User: The target is a DUF4352 domain-containing protein from Brumimicrobium: MNKLLTLSIMILFSLGLNAQQPVISDTDGKLQYEAIVKDKKDKKNDVFFKFYEVKVKNISNETVTFTPVLNYINNNGQAVNSSNHDGVKPITLAPGESIGGHQENTPGLYLFKEFMVGNSGKKASDASNSLKSITINY

The starting nanobody, numbered sequentially along the chain, is: QVQLVESGGGLVQPGGSLRLSCAASGFTISYYFMTWVRQAPGKGPEWIAVIFGEGTTGRTDSTKGRFTISRDNAKNTLYLQMTSLKPEDTALYYCAKETSLISDESYRGPGTQVTVSS

Predicted structure:
């Protein structure tokens, strides 16, 4: 009884936070990957922005080495990608293993999206990136 | 221990340029979100720009594109290139290391004073 009620509450809570639904959810048959928009809020330094958080799961029965490539439209309206971002390197996952969802520093697994007006959630400026797709390089 | 030391401030005439530096020690700057923030007398802090660990940058509209954040990972140093300076840019400028998106822990340096006046 309590587990079913708890699950129902968690589902309703998640649906009420539409910003946490994946904006990309896809697979190439070996890897399953998704991107979710998240908020960073640092009131001490007046830092408020949104970013894309990328998660990757190895859904194959083999160890897989890959580099994720984030394809996005930058602040100038240009189509660019994450291939030349600092610290991007190949990732190796065992069967069933996942990576990402860390908010701090896996290069290639996050992308700045936009600044917010304080803690409001409203877009603060024209500076933005728009993630369009994720490509996996083997 | 985490340490951030800003430099490059000073007195400059309107329309001038400055390059601020933030020398970091005790951590690798490319693993963290790094920001520039300024604080004018009698005002609250105002963020200027951010550089993410992967090198993507963002900046505030309030400076009208005149300020650019960058870094040199080999020197573990963050930069703010300031151009077309105006009297309203007069402030204490400091850099900050953002620890994570879950934690509100952050570190800042003592700052470097920029004064824009005739």
């Amino acid at each position: 009884m309590n587990k079913l009620l708890t699950l129902s509450i968690m589902i309703l809570f998640s649906l009420g936070l539409n910003a946490q639904q994946p904006v990309i959810s896809d697979t190439d048959g070996k890897l399953q990957y998704e991107a979710i928009v998240k908020d960073k809020k640092d009131k001490k330094n007046d830092v408020f922005f949104k970013f894309y958080e990328v998660k990757v799961k190895n859904i194959s029965n083999e160890t897989v080495t890959f580099t994720p490539v984030l394809n996005y439209i930058n602040n100038n309206g240009q189509a660019v990608n994450s291939s030349n971002h600092d610290g991007v390197k190949p990732i190796t996952l065992a069967p069933g293993e996942s990576i990402g969802g860390h908010q701090e520093n896996t290069p290639g697994l996050y992308l700045f999206k936009e600044f917010m007006v304080g803690n409001s959630g409203k877009k603060a400026s024209d500076a933005s990136n728009s993630l369009k797709s994720i490509t996996i390089n083997y | 221990q985490v340490q951030l030391v800003e430099s490059g401030g000073g007195l400059v005439q309107p329309g001038g340029s400055l390059r601020l530096s933030c020398a970091a020690s005790g951590f690798t700057i490319s693993y963290y979100f790094m920001t520039w923030v300024r604080q004018a007398p009698g005002k609250g802090p105002e963020w200027i720009a951010v550089i993410f660990g992967e090198g993507t940058t963002g900046r505030t509209d309030s400076t009208k594109g005149r300020f650019t954040i960058s870094r040199d990972n080999a020197k573990n140093t963050l930069y703010l290139q300031m151009t077309s300076l105006k009297p309203e840019d007069t402030a204490l400028y400091y850099c900050a290391k953002e620890t994570s998106l879950i934690s509100d822990e952050s570190y800042r340096g003592p700052g470097t004073q920029v004064t824009v006046s005739s």

All structures and binding effects here are computed, and only experiments could confirm them.

What does L101->D/S106->L, in the binder's CDR3, do?

Expert: The starting design has no reliable pose, so what its residues touch is unknown. The pair is predicted to leave the stability of the complex about unchanged, and the start remains the incumbent. In this variant, D101 grazes target K40, while L106 rests against target V47 and makes a backbone hydrogen bond to target D42. These contacts bring no evident advantage.

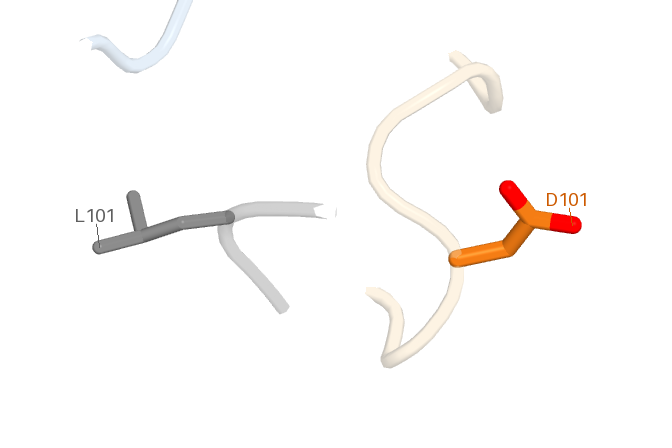
L101->D, with the old binder overlaid on the new pose, the old side chain gray and the new one orange; target residues, blue elsewhere, are too distant to appear. Only one of the repeated predictions is pictured each time, with dashes for its possible hydrogen bonds; only those that persist from model to model count as bonds in the text.

User: What about F33->Y/E54->F, in CDR1 and CDR2?

Expert: Neither old residue has known partners. The combination is predicted to destabilize the complex and is dropped. It adds a hydroxyl and trades an acid for an aromatic ring, but yields no dependable pose, and this variant alone cannot separate the two effects.

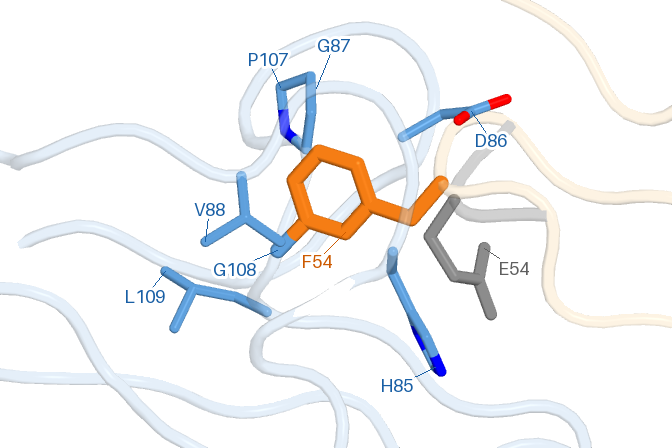
E54->F, with target H85, D86 and P107.

User: And E54->N by itself?

Expert: Replacing this CDR2 glutamate, whose contacts are undefined, is predicted to destabilize the complex. The binder's placement stays uncertain. Asparagine is polar but shorter and neutral, so glutamate's reach or charge may matter.

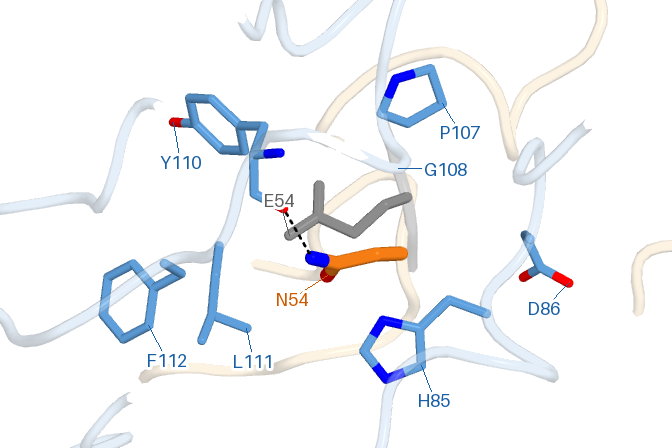
E54->N, with target H85, D86, Y110 and L111.

User: How does T56->L, also in CDR2, fare?

Expert: The threonine cannot be placed against the target, and leucine is predicted neither to stabilize nor to destabilize the complex. The added hydrophobic bulk produces no trustworthy pose, and T56 stays.

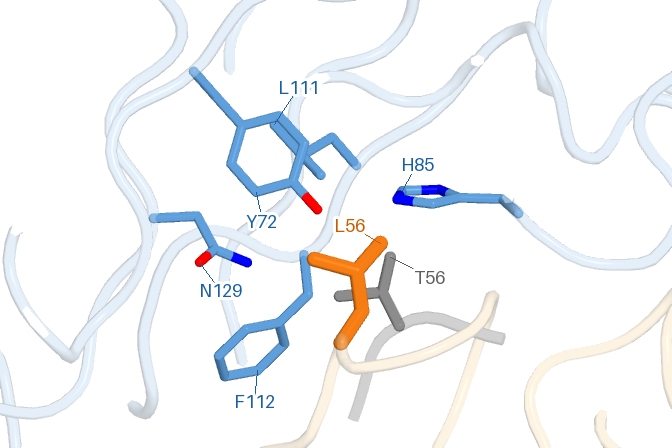
T56->L, with target Y72, L111, F112 and N129.

User: What happens with E54->T?

Expert: Again the glutamate's partners are unknown. Threonine is predicted to destabilize the complex, with no clear pose to explain why. Like asparagine, it lacks the length and negative charge of glutamate, which is kept.

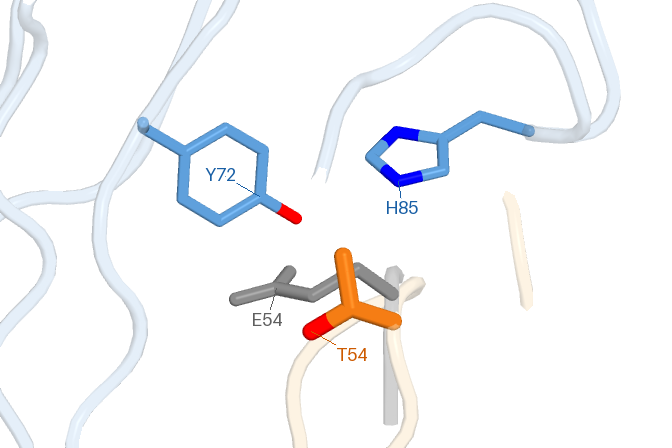
E54->T, with the old binder overlaid on the new pose beside target Y72 and H85.

User: What does S106->L do on its own?

Expert: This CDR3 serine has no assignable contacts in the incumbent. Predicted stability is essentially the same after the mutation, so it is not retained. Without L101->D alongside it, the leucine cannot be located reliably on the target.

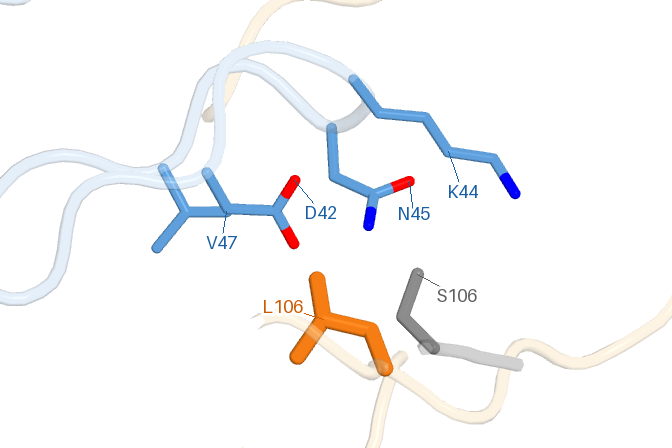
S106->L, with target D42, K44, N45 and V47.

User: How about F52->W/S100->G, in CDR2 and CDR3?

Expert: What F52 and S100 touch is unresolved. Together, the mutations are predicted to destabilize the complex, and the pose remains uncertain. A bulkier ring or a more flexible loop could be responsible, but there are no contacts to support either idea.

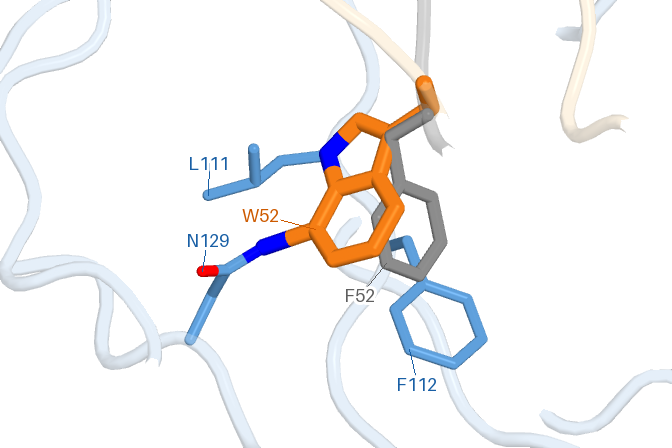
F52->W, with the old binder overlaid on the new pose beside target L111, F112 and N129.

User: And F33->Y alone?

Expert: The CDR1 phenylalanine has no established contacts. Tyrosine is predicted to stabilize the complex greatly, and this variant becomes the incumbent. The binder now adopts a clear pose, with Y33 lying against target K40 and F49 and hydrogen bonding to target D42. The hydroxyl is the only addition, so it probably anchors the ring where an acid borders an aromatic patch. This also points to E54->F as the liability in the earlier pair.

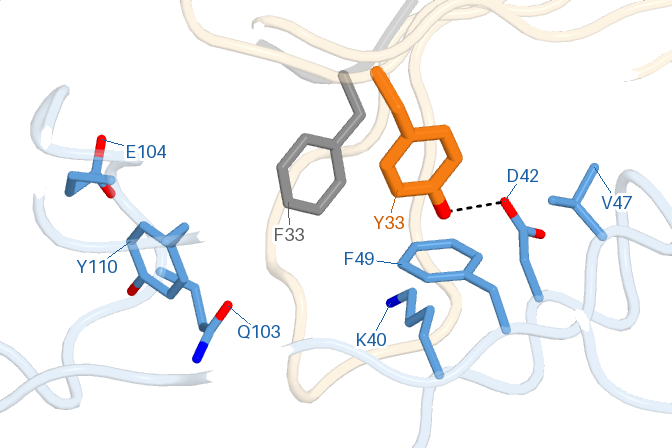
F33->Y, with target K40, D42 and F49.

User: From there, what does Y33->E/T35->I do in CDR1?

Expert: Y33 engages target K40, D42 and F49, while T35 only brushes target N45 and V47. The pair is predicted to destabilize the complex severely, and the clear pose disappears. Glutamate removes the ring and would put a negative charge near target D42. That is a plausible cause, although the isoleucine may contribute.

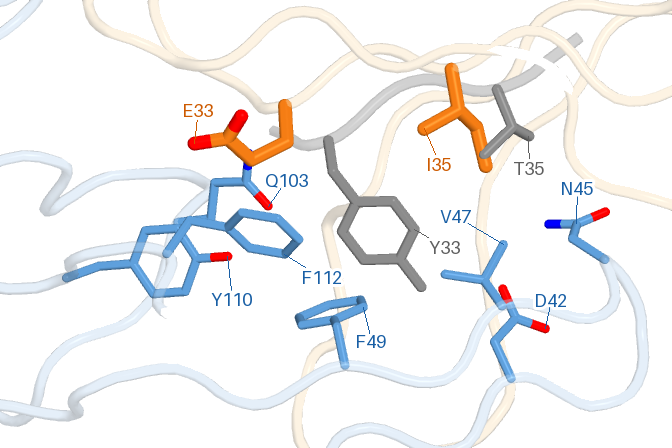
Y33->E/T35->I, with target D42, N45, V47 and F49.

User: What about Y33->W?

Expert: This replaces the same tyrosine, with its ring packing and its bond to target D42. Strong destabilization of the complex is predicted, so Y33 stays. Tryptophan still meets target K40 and F49, adds target F51 and Y110, and hydrogen bonds to the latter. Binder E98 also gains a salt bridge to target K40.

However, the bond to target D42 is gone. Binder W47 loses its hydrogen bond to the backbone of target D46, and binder L101 loses both its backbone bond to target K40 and its packing against target F49. The larger ring seems to rearrange the interface, making new contacts that do not repay the losses.

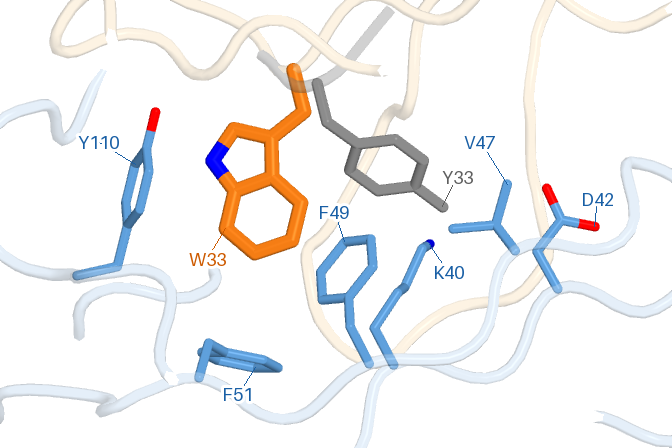
Y33->W, with target K40, D42, F49, F51 and Y110.

User: How does Y31->Q/L101->S compare?

Expert: In CDR1, Y31 sits against target G87 and P107, with a backbone hydrogen bond to target N105. In CDR3, L101 covers target F49, F51 and Y110, with its backbone bond to target K40. This variant is predicted to destabilize the complex sharply and has no reliable pose. Both mutations exchange packing surfaces for smaller polar groups, which probably suit these nonpolar patches poorly, though their separate costs are unknown.

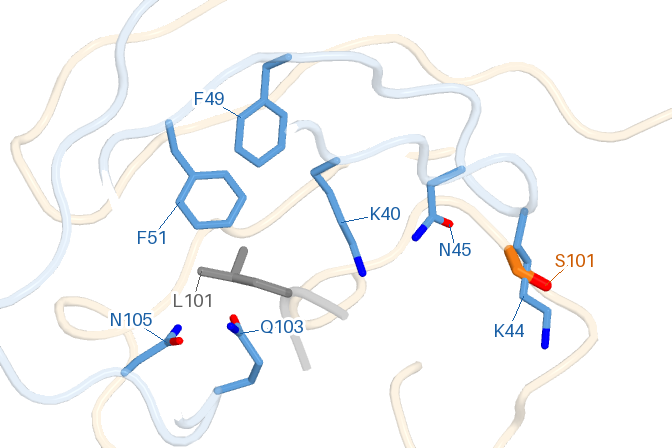
L101->S, with the variant overlaid on the earlier design's pose near target K40, F49 and F51.

User: What is the effect of F52->W/S106->D?

Expert: F52 in CDR2 nestles among target F49, F112 and F115, whereas S106 in CDR3 just skims target K44 and N45. The mutations are predicted to destabilize the complex by a wide margin, leaving the binder without a credible placement. Both variants containing W52 fare poorly, suggesting that the phenylalanine cluster has limited room, but neither isolates that mutation.

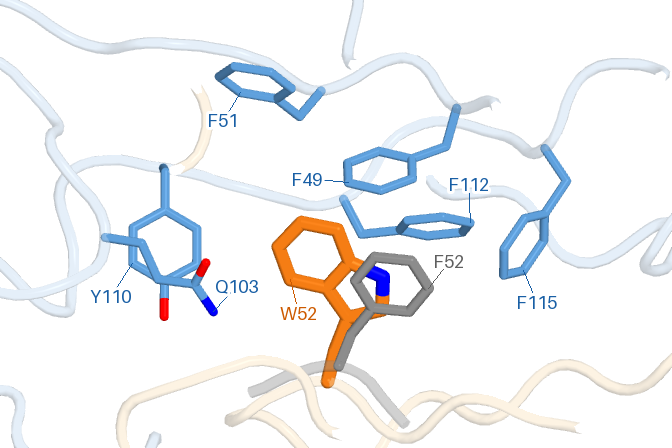
F52->W, with target F49, F112 and F115.

User: And I102->Y, in CDR3?

Expert: The isoleucine leans on target Q103. The mutation is predicted to be neutral for the complex, so the incumbent stands. Tyrosine reaches target F51, G101 and H102 and hydrogen bonds to target E53, while binder W47 loses its bond to the backbone of target D46. The gains and losses may roughly cancel.

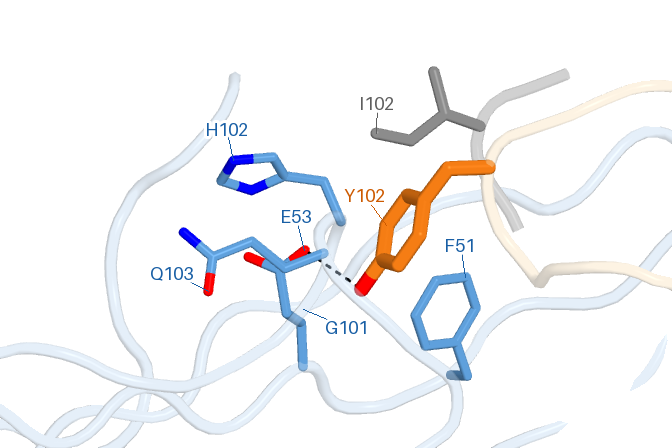
I102->Y, with target F51, E53, H102 and Q103.

User: What does G53->W do in CDR2?

Expert: The glycine makes no consistent contact with the target. Tryptophan is predicted to stabilize the complex and joins Y33 in the new incumbent. It packs against target F49, Y110, L111 and F112 and hydrogen bonds to the backbone of Y110. It likely fills hydrophobic space that glycine leaves empty, outweighing the loss of binder W47's packing and hydrogen bond with target D46.

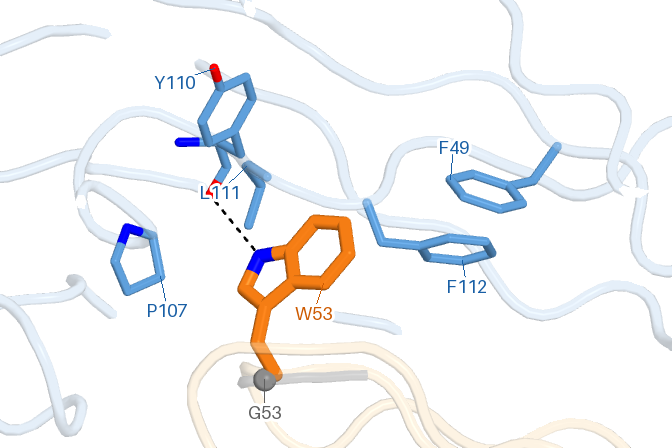
G53->W, with target F49, Y110, L111 and F112.

User: How about L101->F/D104->S, in CDR3?

Expert: L101 touches target F49, F51 and Y110 and has a backbone hydrogen bond to target K40, while D104 scarcely reaches target K44. The pair is predicted to stabilize the complex, and both mutations are kept. F101 lies against target K40, F51 and H102, and S104 forms a backbone hydrogen bond to target K44.

Nearby, binder T99 gains backbone bonds to target K40 and D42 as binder S103 loses its own to K40, and binder W47 shifts its packing from target N45 to D46. The loop appears to settle more favorably along the target strand, but neither mutation can be credited alone.

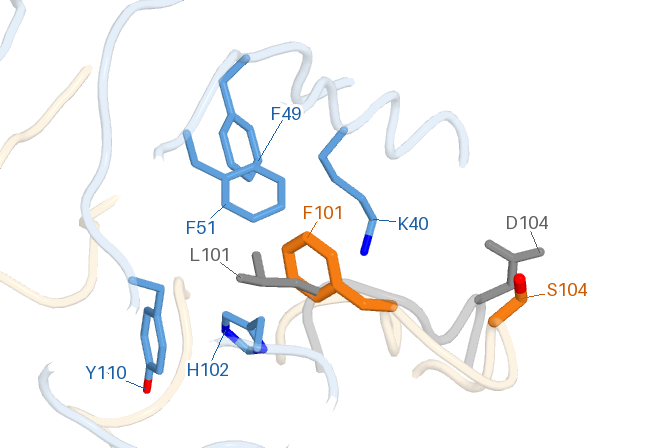
L101->F/D104->S, with target K40, F51 and H102.

User: Which design comes out best overall?

Expert: The variant carrying F33->Y/G53->W/L101->F/D104->S does. It is predicted to stabilize the complex greatly relative to the start, and its interface is modelled with confidence.

Its sequence is: QVQLVESGGGLVQPGGSLRLSCAASGFTISYYYMTWVRQAPGKGPEWIAVIFWEGTTGRTDSTKGRFTISRDNAKNTLYLQMTSLKPEDTALYYCAKETSFISSESYRGPGTQVTVSS

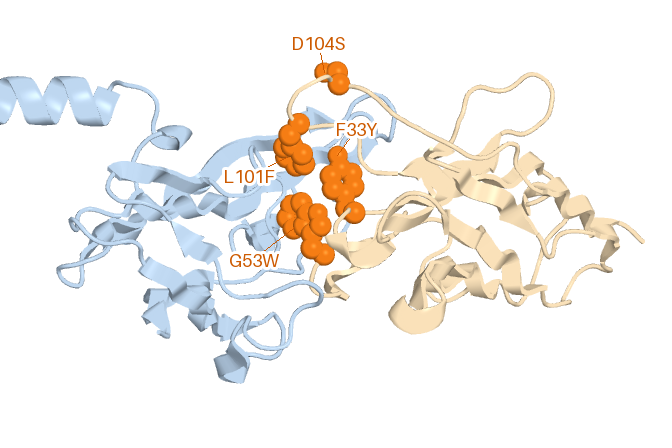
The whole final complex, with the target pale blue, the binder pale orange and the side chains that differ from the start as orange spheres.

User: What does this target want from a binder?

Expert: The predictions favor aromatic side chains over the target's hydrophobic strands, with hydrogen bonds around the edges. Binder position 33 prefers tyrosine, which both packs against target F49 and bonds to target D42. Binder F52 fits among target F49, F112 and F115, and tryptophan at 53 spans target F49, F51, H102 and Y110 through F112. Position 101 suits a hydrophobic residue against target F51, with phenylalanine favored when paired with serine at 104.

Around that core, binder Y31 covers target G87 and P107, and binder W47 and V50 meet target V47. Binder S30 and N73 hydrogen bond to target D86, while T99 and S104 tie CDR3 to target K40, D42, K44 and N45. Position 54 favors glutamate, which in the final model touches target H85 and L111 and hydrogen bonds to target N129.

The predictions disfavor phenylalanine or tryptophan at binder position 33, and asparagine, threonine or phenylalanine at 54. On the weaker evidence of paired mutations, they also argue against an acid at 33, tryptophan at 52, and smaller polar residues at 31 and 101 together. They favor adding bulk where space appears empty, as at 53, while preserving tyrosine's hydrogen bond to target D42.